Editing a nanobody against Mycobacterium tuberculosis fatty-acid-CoA ligase

The target sequence, possibly a single domain of the ligase: MVDGANHYPEDIEATIQEITGGRVVAIAVPDDRTEKLVTIIELMKRGRTDEEEKNRLRTVKREVASAISRSHRLRVADVVMVAPGSIPVTTSGKVRRSASVERYLHHEFSRLDAMA

The starting nanobody: EVQLVESGGGLVQPGGSLRLSCAASGSTISNYLMAWYRQAPGKGRELVAGITPSGRTYYADSVKGRFTISRDNAKNTLYLQMNSLRPEDTAVYYCAFYDYTDNKVSFKSYWGQGTLVTVSS

In silico complex, binder last:
Amino acid sequence: MVDGANHYPEDIEATIQEITGGRVVAIAVPDDRTEKLVTIIELMKRGRTDEEEKNRLRTVKREVASAISRSHRLRVADVVMVAPGSIPVTTSGKVRRSASVERYLHHEFSRLDAMA
Amino acid sequence: EVQLVESGGGLVQPGGSLRLSCAASGSTISNYLMAWYRQAPGKGRELVAGITPSGRTYYADSVKGRFTISRDNAKNTLYLQMNSLRPEDTAVYYCAFYDYTDNKVSFKSYWGQGTLVTVSS
């Protein structure tokens, strides 16, 4: 993250939601003296074959990273694509960002694109 | 002002054990994501272990099963127990605290000055 610039997760999440339509959470994950931006995106399966789904996921990842770079001037360090229901939420349905940081650090998200 | 002071480093033989401490002042540690990093001579700084506010721990593969991160909230202190030490564990060890209270995709970090661990015959 750059010099006193503030980026609110809701703005980043909204940019991604215009592409993907589903639940999204944007989090900062520590990396030495800096932080890295991680986005976790719930996606419904759309491909008719495994190959079609892999290609679709690759395209989504590229489009999300590009949109965040253009709209927010941020580099996305990791785009985590997961099944619906994977992102922790409050009882009112709001995303739980601190819980998502913990799940990410413990490798508890089942990534859709790890099925290679 | 948050200040972190590491201690417990020293010279130890391979197979030995050390316990590092990171005493915090100026803030209560239970609200932070906390971690130990290390930097060997001529190398970049690397994650060793971390502990989340909920108390869950995570480790670099190179130290799993040998090192244990813990904290004592009453003493405001983070610990790293290092067992079965190897020459490749030789490094300056740093504690780091990460403050997530601002609900932003950024955070403030606090760092100690480091404590040297040398594992040598």
């Amino acid at each position: 993250m750059v010099d006193g610039a503030n980026h609110y997760p809701e703005d980043i999440e909204a940019t991604i939601q215009e592409i993907t339509g589903g639940r999204v959470v944007a989090i900062a994950v520590p990396d030495d003296r800096t932080e890295k931006l991680v986005t976790i995106i719930e996606l419904m399966k759309r491909g008719r074959t495994d190959e079609e789904e892999k290609n679709r996921l690759r395209t989504v990842k590229r489009e999300v990273a590009s949109a965040i770079s253009r709209s927010h001037r941020l580099r996305v360090a990791d785009v985590v694509m997961v099944a619906p229901g994977s992102i922790p939420v409050t009882t009112s349905g709001k995303v739980r960002r601190s819980a998502s940081v913990e799940r990410y650090l413990h490798h508890e998200f089942s990534r859709l694109d790890a099925m290679a | 002002e948050v200040q972190l002071v590491e201690s417990g480093g020293g010279l130890v033989q391979p197979g030995g054990s050390l316990r590092l401490s990171c005493a915090a002042s100026g803030s209560t540690i239970s609200n932070y994501l906390m971690a130990w990093y290390r930097q060997a001579p001529g190398k970049g700084r690397e994650l060793v272990a971390g502990i989340t506010p909920s108390g869950r721990t995570y480790y670099a593969d190179s130290v799993k099963g040998r090192f244990t991160i813990s904290r004592d909230n009453a003493k405001n202190t983070l610990y790293l127990q290092m067992n079965s030490l190897r020459p490749e564990d030789t490094a300056v060890y740093y504690c780091a605290f990460y403050d997530y209270t601002d609900n932003k995709v950024s955070f403030k970090s606090y760092w100690g000055q480091g404590t040297l661990v040398t594992v040598s015959s």

The site spans three parts of the target: the stretch from His7 to Ile12, a hairpin from Ala26 to Leu37 with Asp32 and Arg33 at its turn, and a helix from Ser98 to His106. The binder's CDR3 loop lies mainly across the first two, its framework meets the turn, and CDR2 faces the helix. Numbering is sequential along each chain rather than by an antibody scheme.

All structures and changes in binding here are predicted, not measured. Each step edits the parent sequence, meaning the best binder so far, and its edits are dropped unless they improve on it.

What does Lys104Leu/Val105Ile/Phe107Leu do in CDR3? The modelled interaction gets weaker. In the parent sequence, Lys104 rests on target Asn6 and Tyr8, Val105 sits among His7, Pro9, Ile12 and Ala26, and Phe107 covers the hairpin. The variant cannot be placed reliably, so no single edit can be blamed.

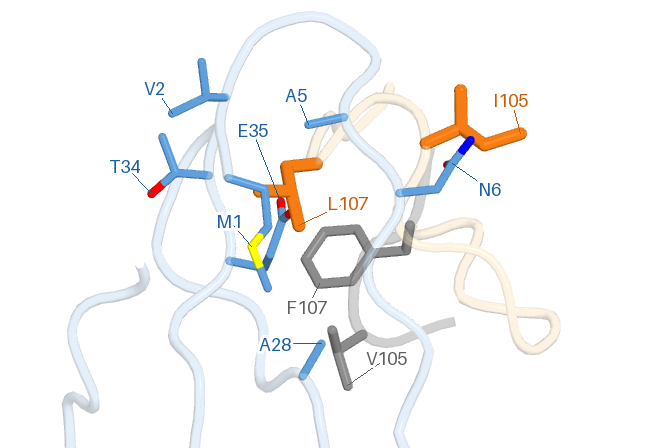
Val105Ile/Phe107Leu overlaid on the parent's pose near target Asn6, Ala28 and Glu35, with old side chains gray, new ones orange and target residues blue. These views use one predicted model apiece and draw its polar contacts as dashes; some don't hold up in repeat predictions, and the text doesn't count them.

And Val105Ile/Phe107Leu by itself? Again the modelled interaction weakens, and its geometry is uncertain. Binder Lys104 is intact here, so losing it cannot be the whole explanation for the previous step.

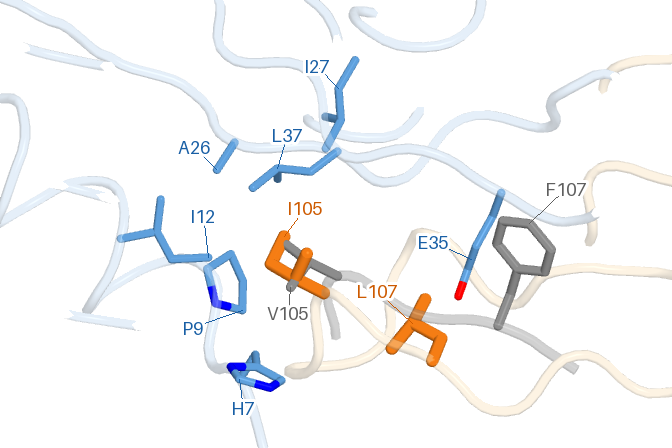
Val105Ile/Phe107Leu with target His7, Pro9, Ile12 and Glu35.

How does Pro53Phe/Val105Ile/Phe107Leu fare? The modelled interaction gets much stronger, and all three edits enter the parent sequence. In CDR2, Pro53 has no consistent partner, whereas Phe53 lies against Ser98 and Val101 of the target helix. Binder Ile105 keeps the backbone hydrogen bond to target His7 and extends to Ile27 and Leu37, while binder Leu107 covers less of the hairpin than phenylalanine. Only Pro53Phe separates this variant from the previous one, which suggests that the ring anchors CDR2 and lets the other contacts settle.

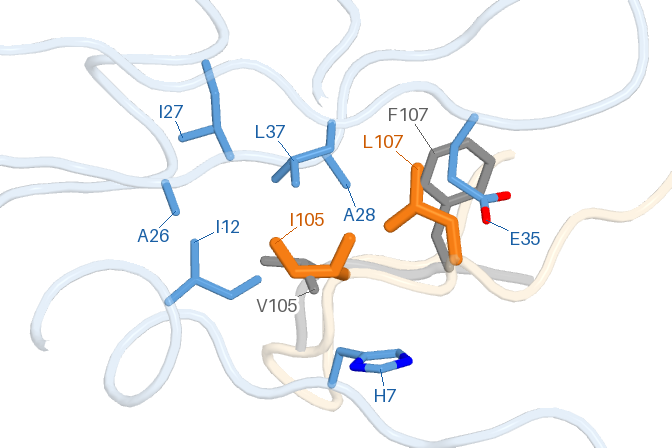
Val105Ile/Phe107Leu among target His7, Ile27, Ala28 and Leu37.

What follows from Thr57Ser/Asn103Lys? The modelled interaction stays about the same. In CDR2, either residue at 57 only grazes target His106. In CDR3, Asn103 rests on target Pro9, and lysine merely brushes Tyr8 and Pro9. Both side chains appear peripheral.

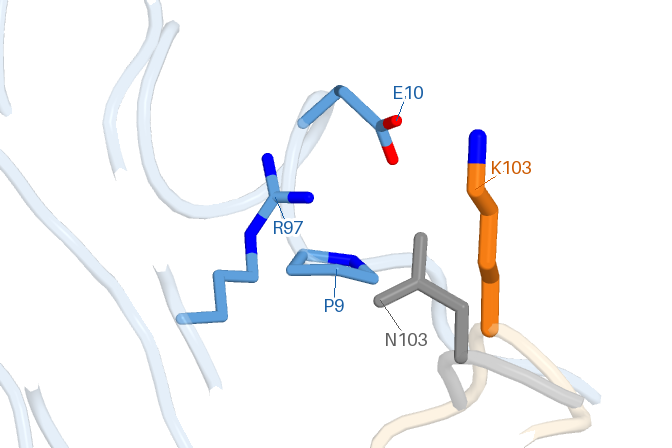
Asn103Lys beside target Pro9, Glu10 and Arg97.

What happens with Phe53Ala/Arg56Lys/Ile105Pro? The modelled interaction becomes much weaker, with no dependable placement. Alanine removes the ring from the target helix, lysine may alter the salt bridge to target Glu108, and proline lacks the backbone NH that could bond to target His7. Any of these could contribute.

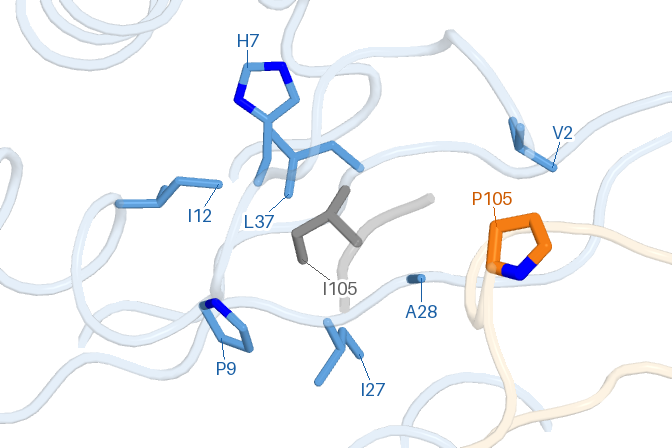
Ile105Pro overlaid on the parent's pose near target His7, Pro9 and Ile12.

What is the effect of Arg56Tyr/Asn103Tyr/Ser106Tyr? It greatly weakens the modelled interaction. Binder Tyr56 still meets target His106 but cannot form the salt bridge to Glu108, and binder Tyr58 loses its contact with that histidine. In CDR3, Tyr103 adds target Arg97 and Tyr106 settles against target Glu35 and Leu74, so reaching more surface does not guarantee a gain.

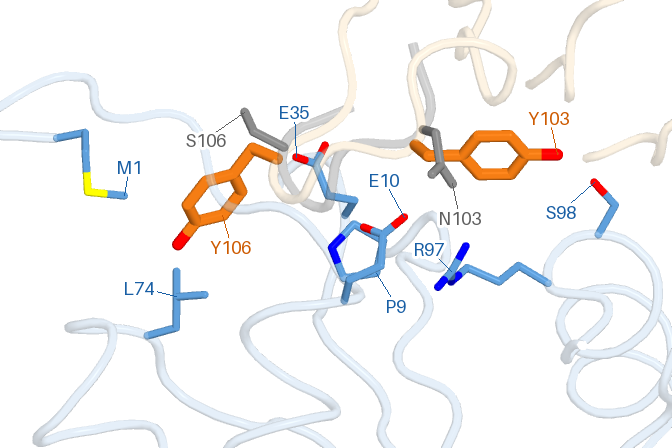
Asn103Tyr/Ser106Tyr with target Pro9, Glu35, Leu74 and Arg97.

Where does Leu33Ile/Asn103Gly lead? The modelled interaction gets stronger, and both edits are kept. In CDR1, Ile33 rests on target Pro30 just as leucine does, while Gly103 nearly lets go of target Pro9. These contacts do not explain the gain. Isoleucine may fit better, or glycine may relax CDR3, but neither is tested alone.

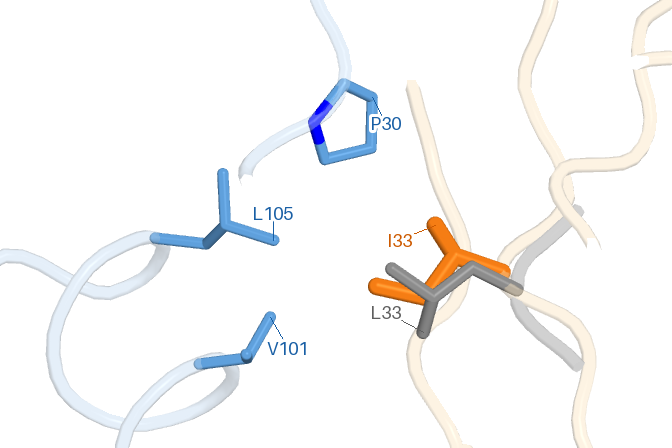
Leu33Ile with target Pro30, Val101 and Leu105.

What about Ser109Arg, late in CDR3? The modelled interaction gets weaker. Serine hardly reaches target Arg33, whereas arginine hydrogen-bonds to the target backbone at Asp31 and Arg33. The cost of fixing a flexible, positive side chain near another arginine may outweigh those bonds.

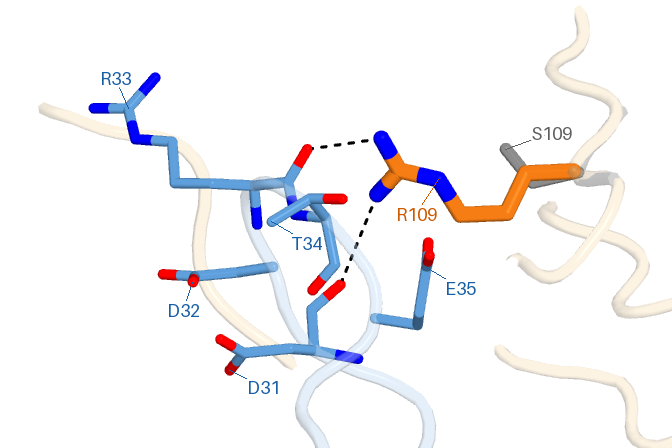
Ser109Arg beside target Asp31, Asp32 and Arg33.

How does Ile105Val/Leu107Tyr compare? Its modelled interaction is much weaker. Binder Val105 keeps the bond to target His7 and picks up Ala28, but loses Ile12, Ala26, Ile27 and Leu37. Binder Tyr107 adds target Pro30. An underfilled hydrophobic patch is a plausible cause, though the larger ring at 107 may share the blame.

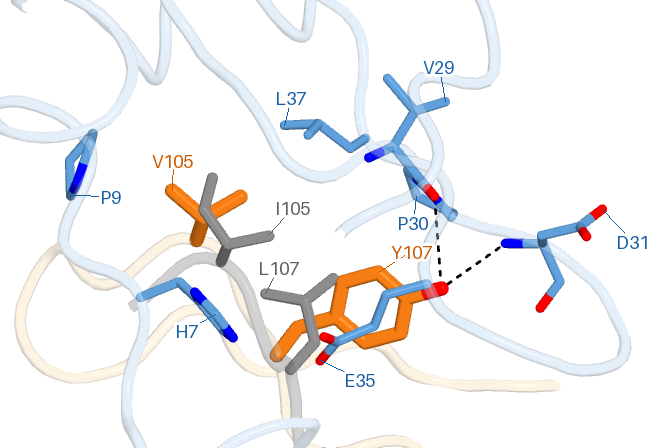
Ile105Val/Leu107Tyr with target His7, Pro30, Glu35 and Leu37.

What comes of Thr52Gln/Ile105Val/Ser106Thr? The modelled interaction weakens sharply. In CDR2, Thr52 nestles against target Glu102, Leu105 and His106, while the longer glutamine hydrogen-bonds to His106 but leaves Leu105. Binder Val105 again loses target Ala26 and Ile27, and binder position 106 stays marginal. Poorer packing at 52, 105 or both could account for this.

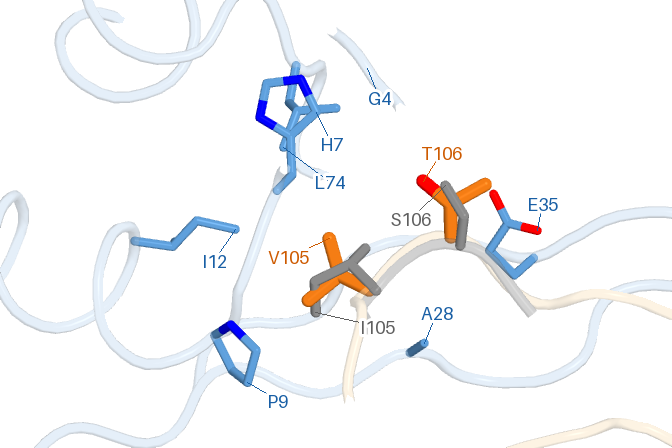
Ile105Val/Ser106Thr near target His7, Pro9, Ile12 and Glu35.

What does Tyr98Phe/Leu107Met do in CDR3? It makes the modelled interaction much weaker. Phe98 still touches target Pro30 but lacks the hydroxyl that bonds to the Asp32 backbone. Met107 trades target Ala28 for Pro30 and loses a backbone hydrogen bond to Glu35. Farther away, binder Phe53 parts from target Glu102. The lost bonds probably matter, but the two edits cannot be separated.

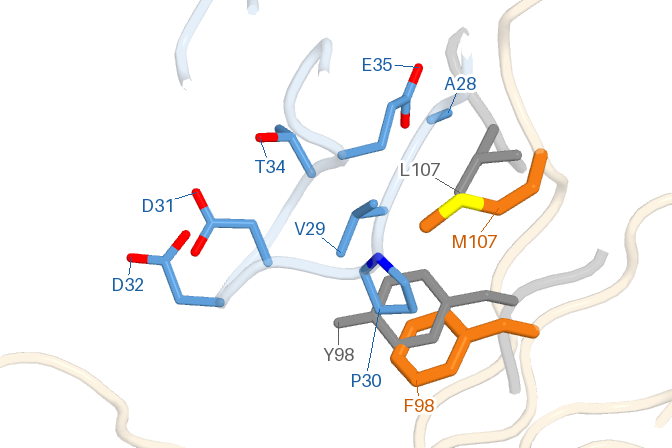
Tyr98Phe/Leu107Met with target Ala28, Pro30, Asp32 and Glu35.

How does Thr52Asp turn out? The modelled interaction gets much weaker, and no trustworthy arrangement emerges. Threonine sits closely against target Glu102, Leu105 and His106, so aspartate would probably bury a negative charge beside the glutamate.

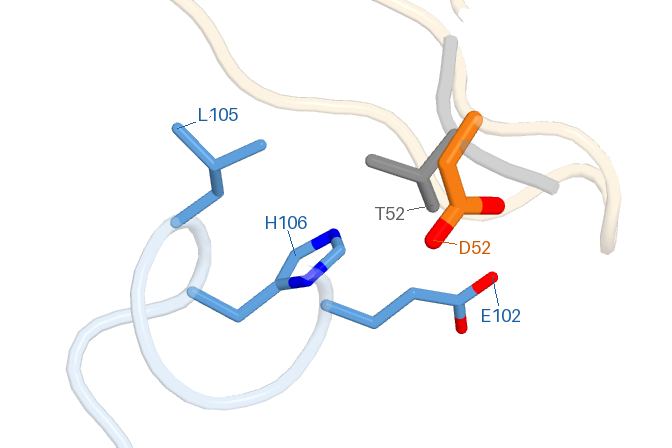
Thr52Asp overlaid on the parent's pose by target Glu102, Leu105 and His106.

What happens with Tyr58Leu in CDR2? The modelled interaction strengthens, and Leu58 joins the parent sequence. Tyrosine leans on target Leu105, whereas leucine meets His106. Elsewhere, binder Leu107 gains target Pro30, and binder Phe53 stops packing against target Glu102. The smaller side chain may let the whole binder seat a little differently.

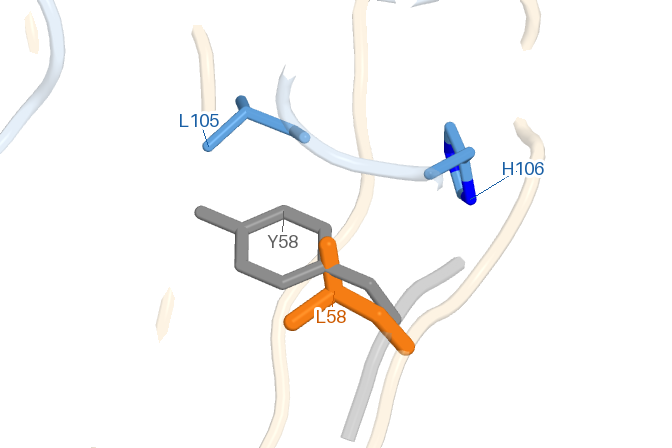
Tyr58Leu beside target Leu105 and His106.

What is the result of Ser54Asp/Leu107Ile/Ser109Leu? The modelled interaction is far weaker, and the binder's position is unresolved. In CDR2, Ser54 hydrogen-bonds to target Glu102, which aspartate would be expected to repel. That echoes Thr52Asp, although the two edits facing the target hairpin may also contribute.

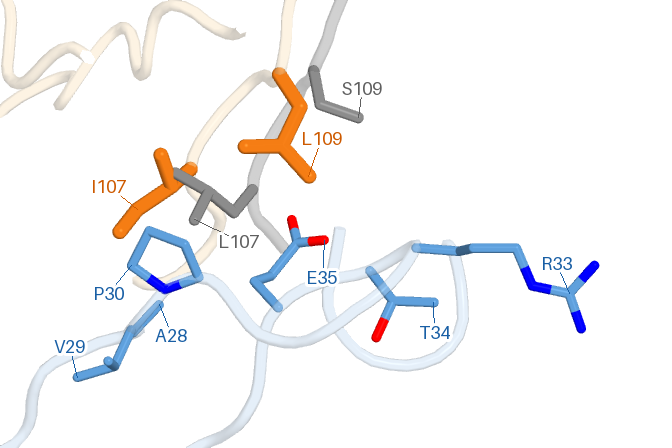
Leu107Ile/Ser109Leu near target Pro30, Arg33 and Glu35.

And Tyr100Trp in CDR3? The modelled interaction weakens greatly, leaving no reliable structure to inspect. Tyr100 bridges the target's hairpin and helix, touching Ala28 and Val101 and hydrogen-bonding to the Ala28 backbone. Tryptophan is bulkier and has no hydroxyl, so it probably cannot reproduce that fit.

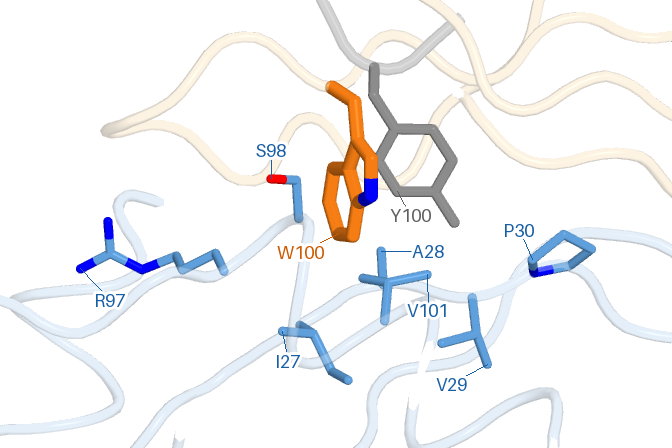
Tyr100Trp with target Ala28, Pro30 and Val101.

What does Arg56Leu do in CDR2? The modelled interaction is essentially unchanged, so arginine stays. Leucine gives up the salt bridge to target Glu108, keeps His106 and adds Glu102. Binder residues 53, 57 and 58 gain helix contacts while Thr52 loses some. These shifts seem to cancel, making the salt bridge replaceable.

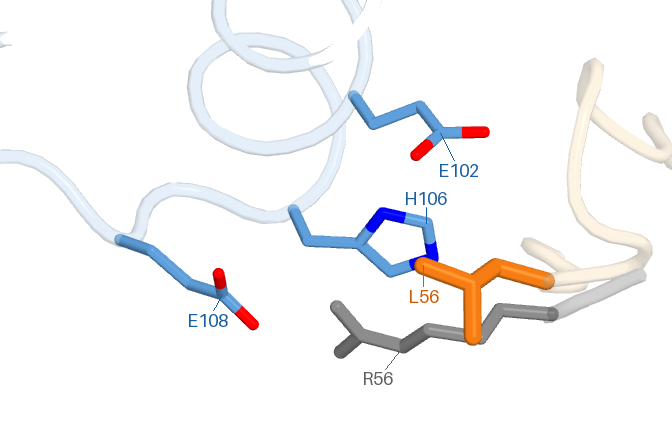
Arg56Leu with target Glu102, His106 and Glu108.

How does Leu58Ile fare? The modelled interaction holds about level, and leucine remains. Isoleucine touches target Leu105 as well as His106, yet either aliphatic shape appears to serve.

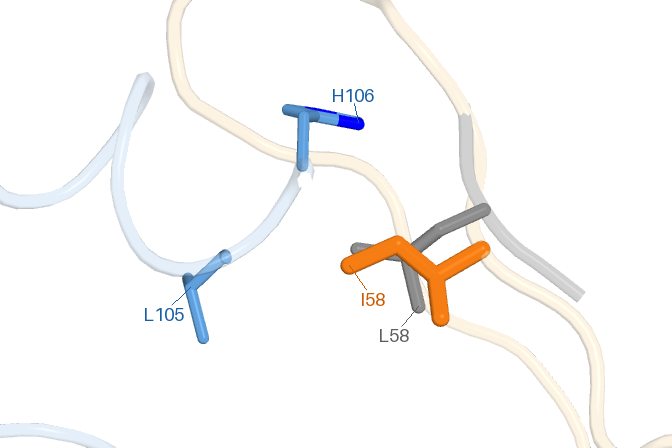
Leu58Ile beside target Leu105 and His106.

What follows from Leu107Phe, which restores the starting residue? The modelled interaction gets weaker. The ring keeps leucine's contacts with target Pro30 and Glu35 and adds Ala28 and Val29, while binder Leu58 gains target Leu105. The contacts do not explain the loss, but this lone edit shows that leucine is preferred in this background.

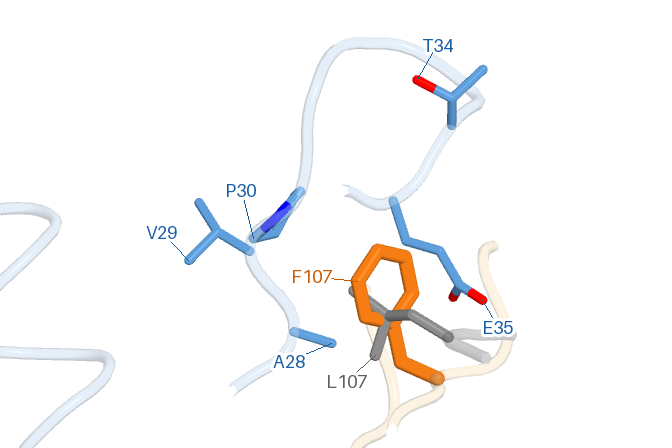
Leu107Phe with target Ala28, Val29, Pro30 and Glu35.

The best design overall carries Leu33Ile/Pro53Phe/Tyr58Leu/Asn103Gly/Val105Ile/Phe107Leu, and its modelled interaction is much stronger than the starting nanobody's.

Its sequence: EVQLVESGGGLVQPGGSLRLSCAASGSTISNYIMAWYRQAPGKGRELVAGITFSGRTLYADSVKGRFTISRDNAKNTLYLQMNSLRPEDTAVYYCAFYDYTDGKISLKSYWGQGTLVTVSS

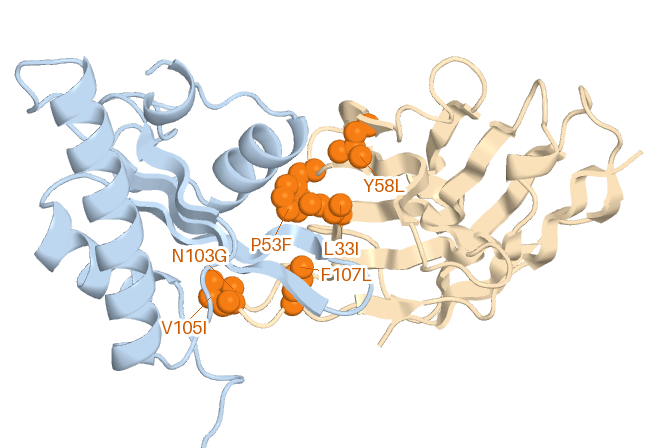
The whole final complex, with the target pale blue, the binder pale orange and side chains that differ from the start as orange spheres.

Against the target helix, the predictions favor a binder with phenylalanine at 53, small neutral hydroxyl side chains at 52 and 54 beside target Glu102, and leucine or isoleucine at 58. Binder position 56 accepts arginine or leucine.

Across the rest of the site, they favor tyrosines at binder positions 98 and 100 that hydrogen-bond to the target backbone, isoleucine at 105 to fill the hydrophobic patch while pairing with the backbone of target His7, and leucine at 107. The evidence for 98 and 105 comes only from combined edits, as does that for Ile33 with Gly103. Framework Tyr37, Arg45 and Trp111 hold the target's hairpin turn, though no step tests them.

The predictions argue against acidic residues near target Glu102 and, on the binder, against tryptophan at 100, aromatic rings at 107 and arginine at 109. On this surface, they reward a suitable shape and charge more consistently than added contact.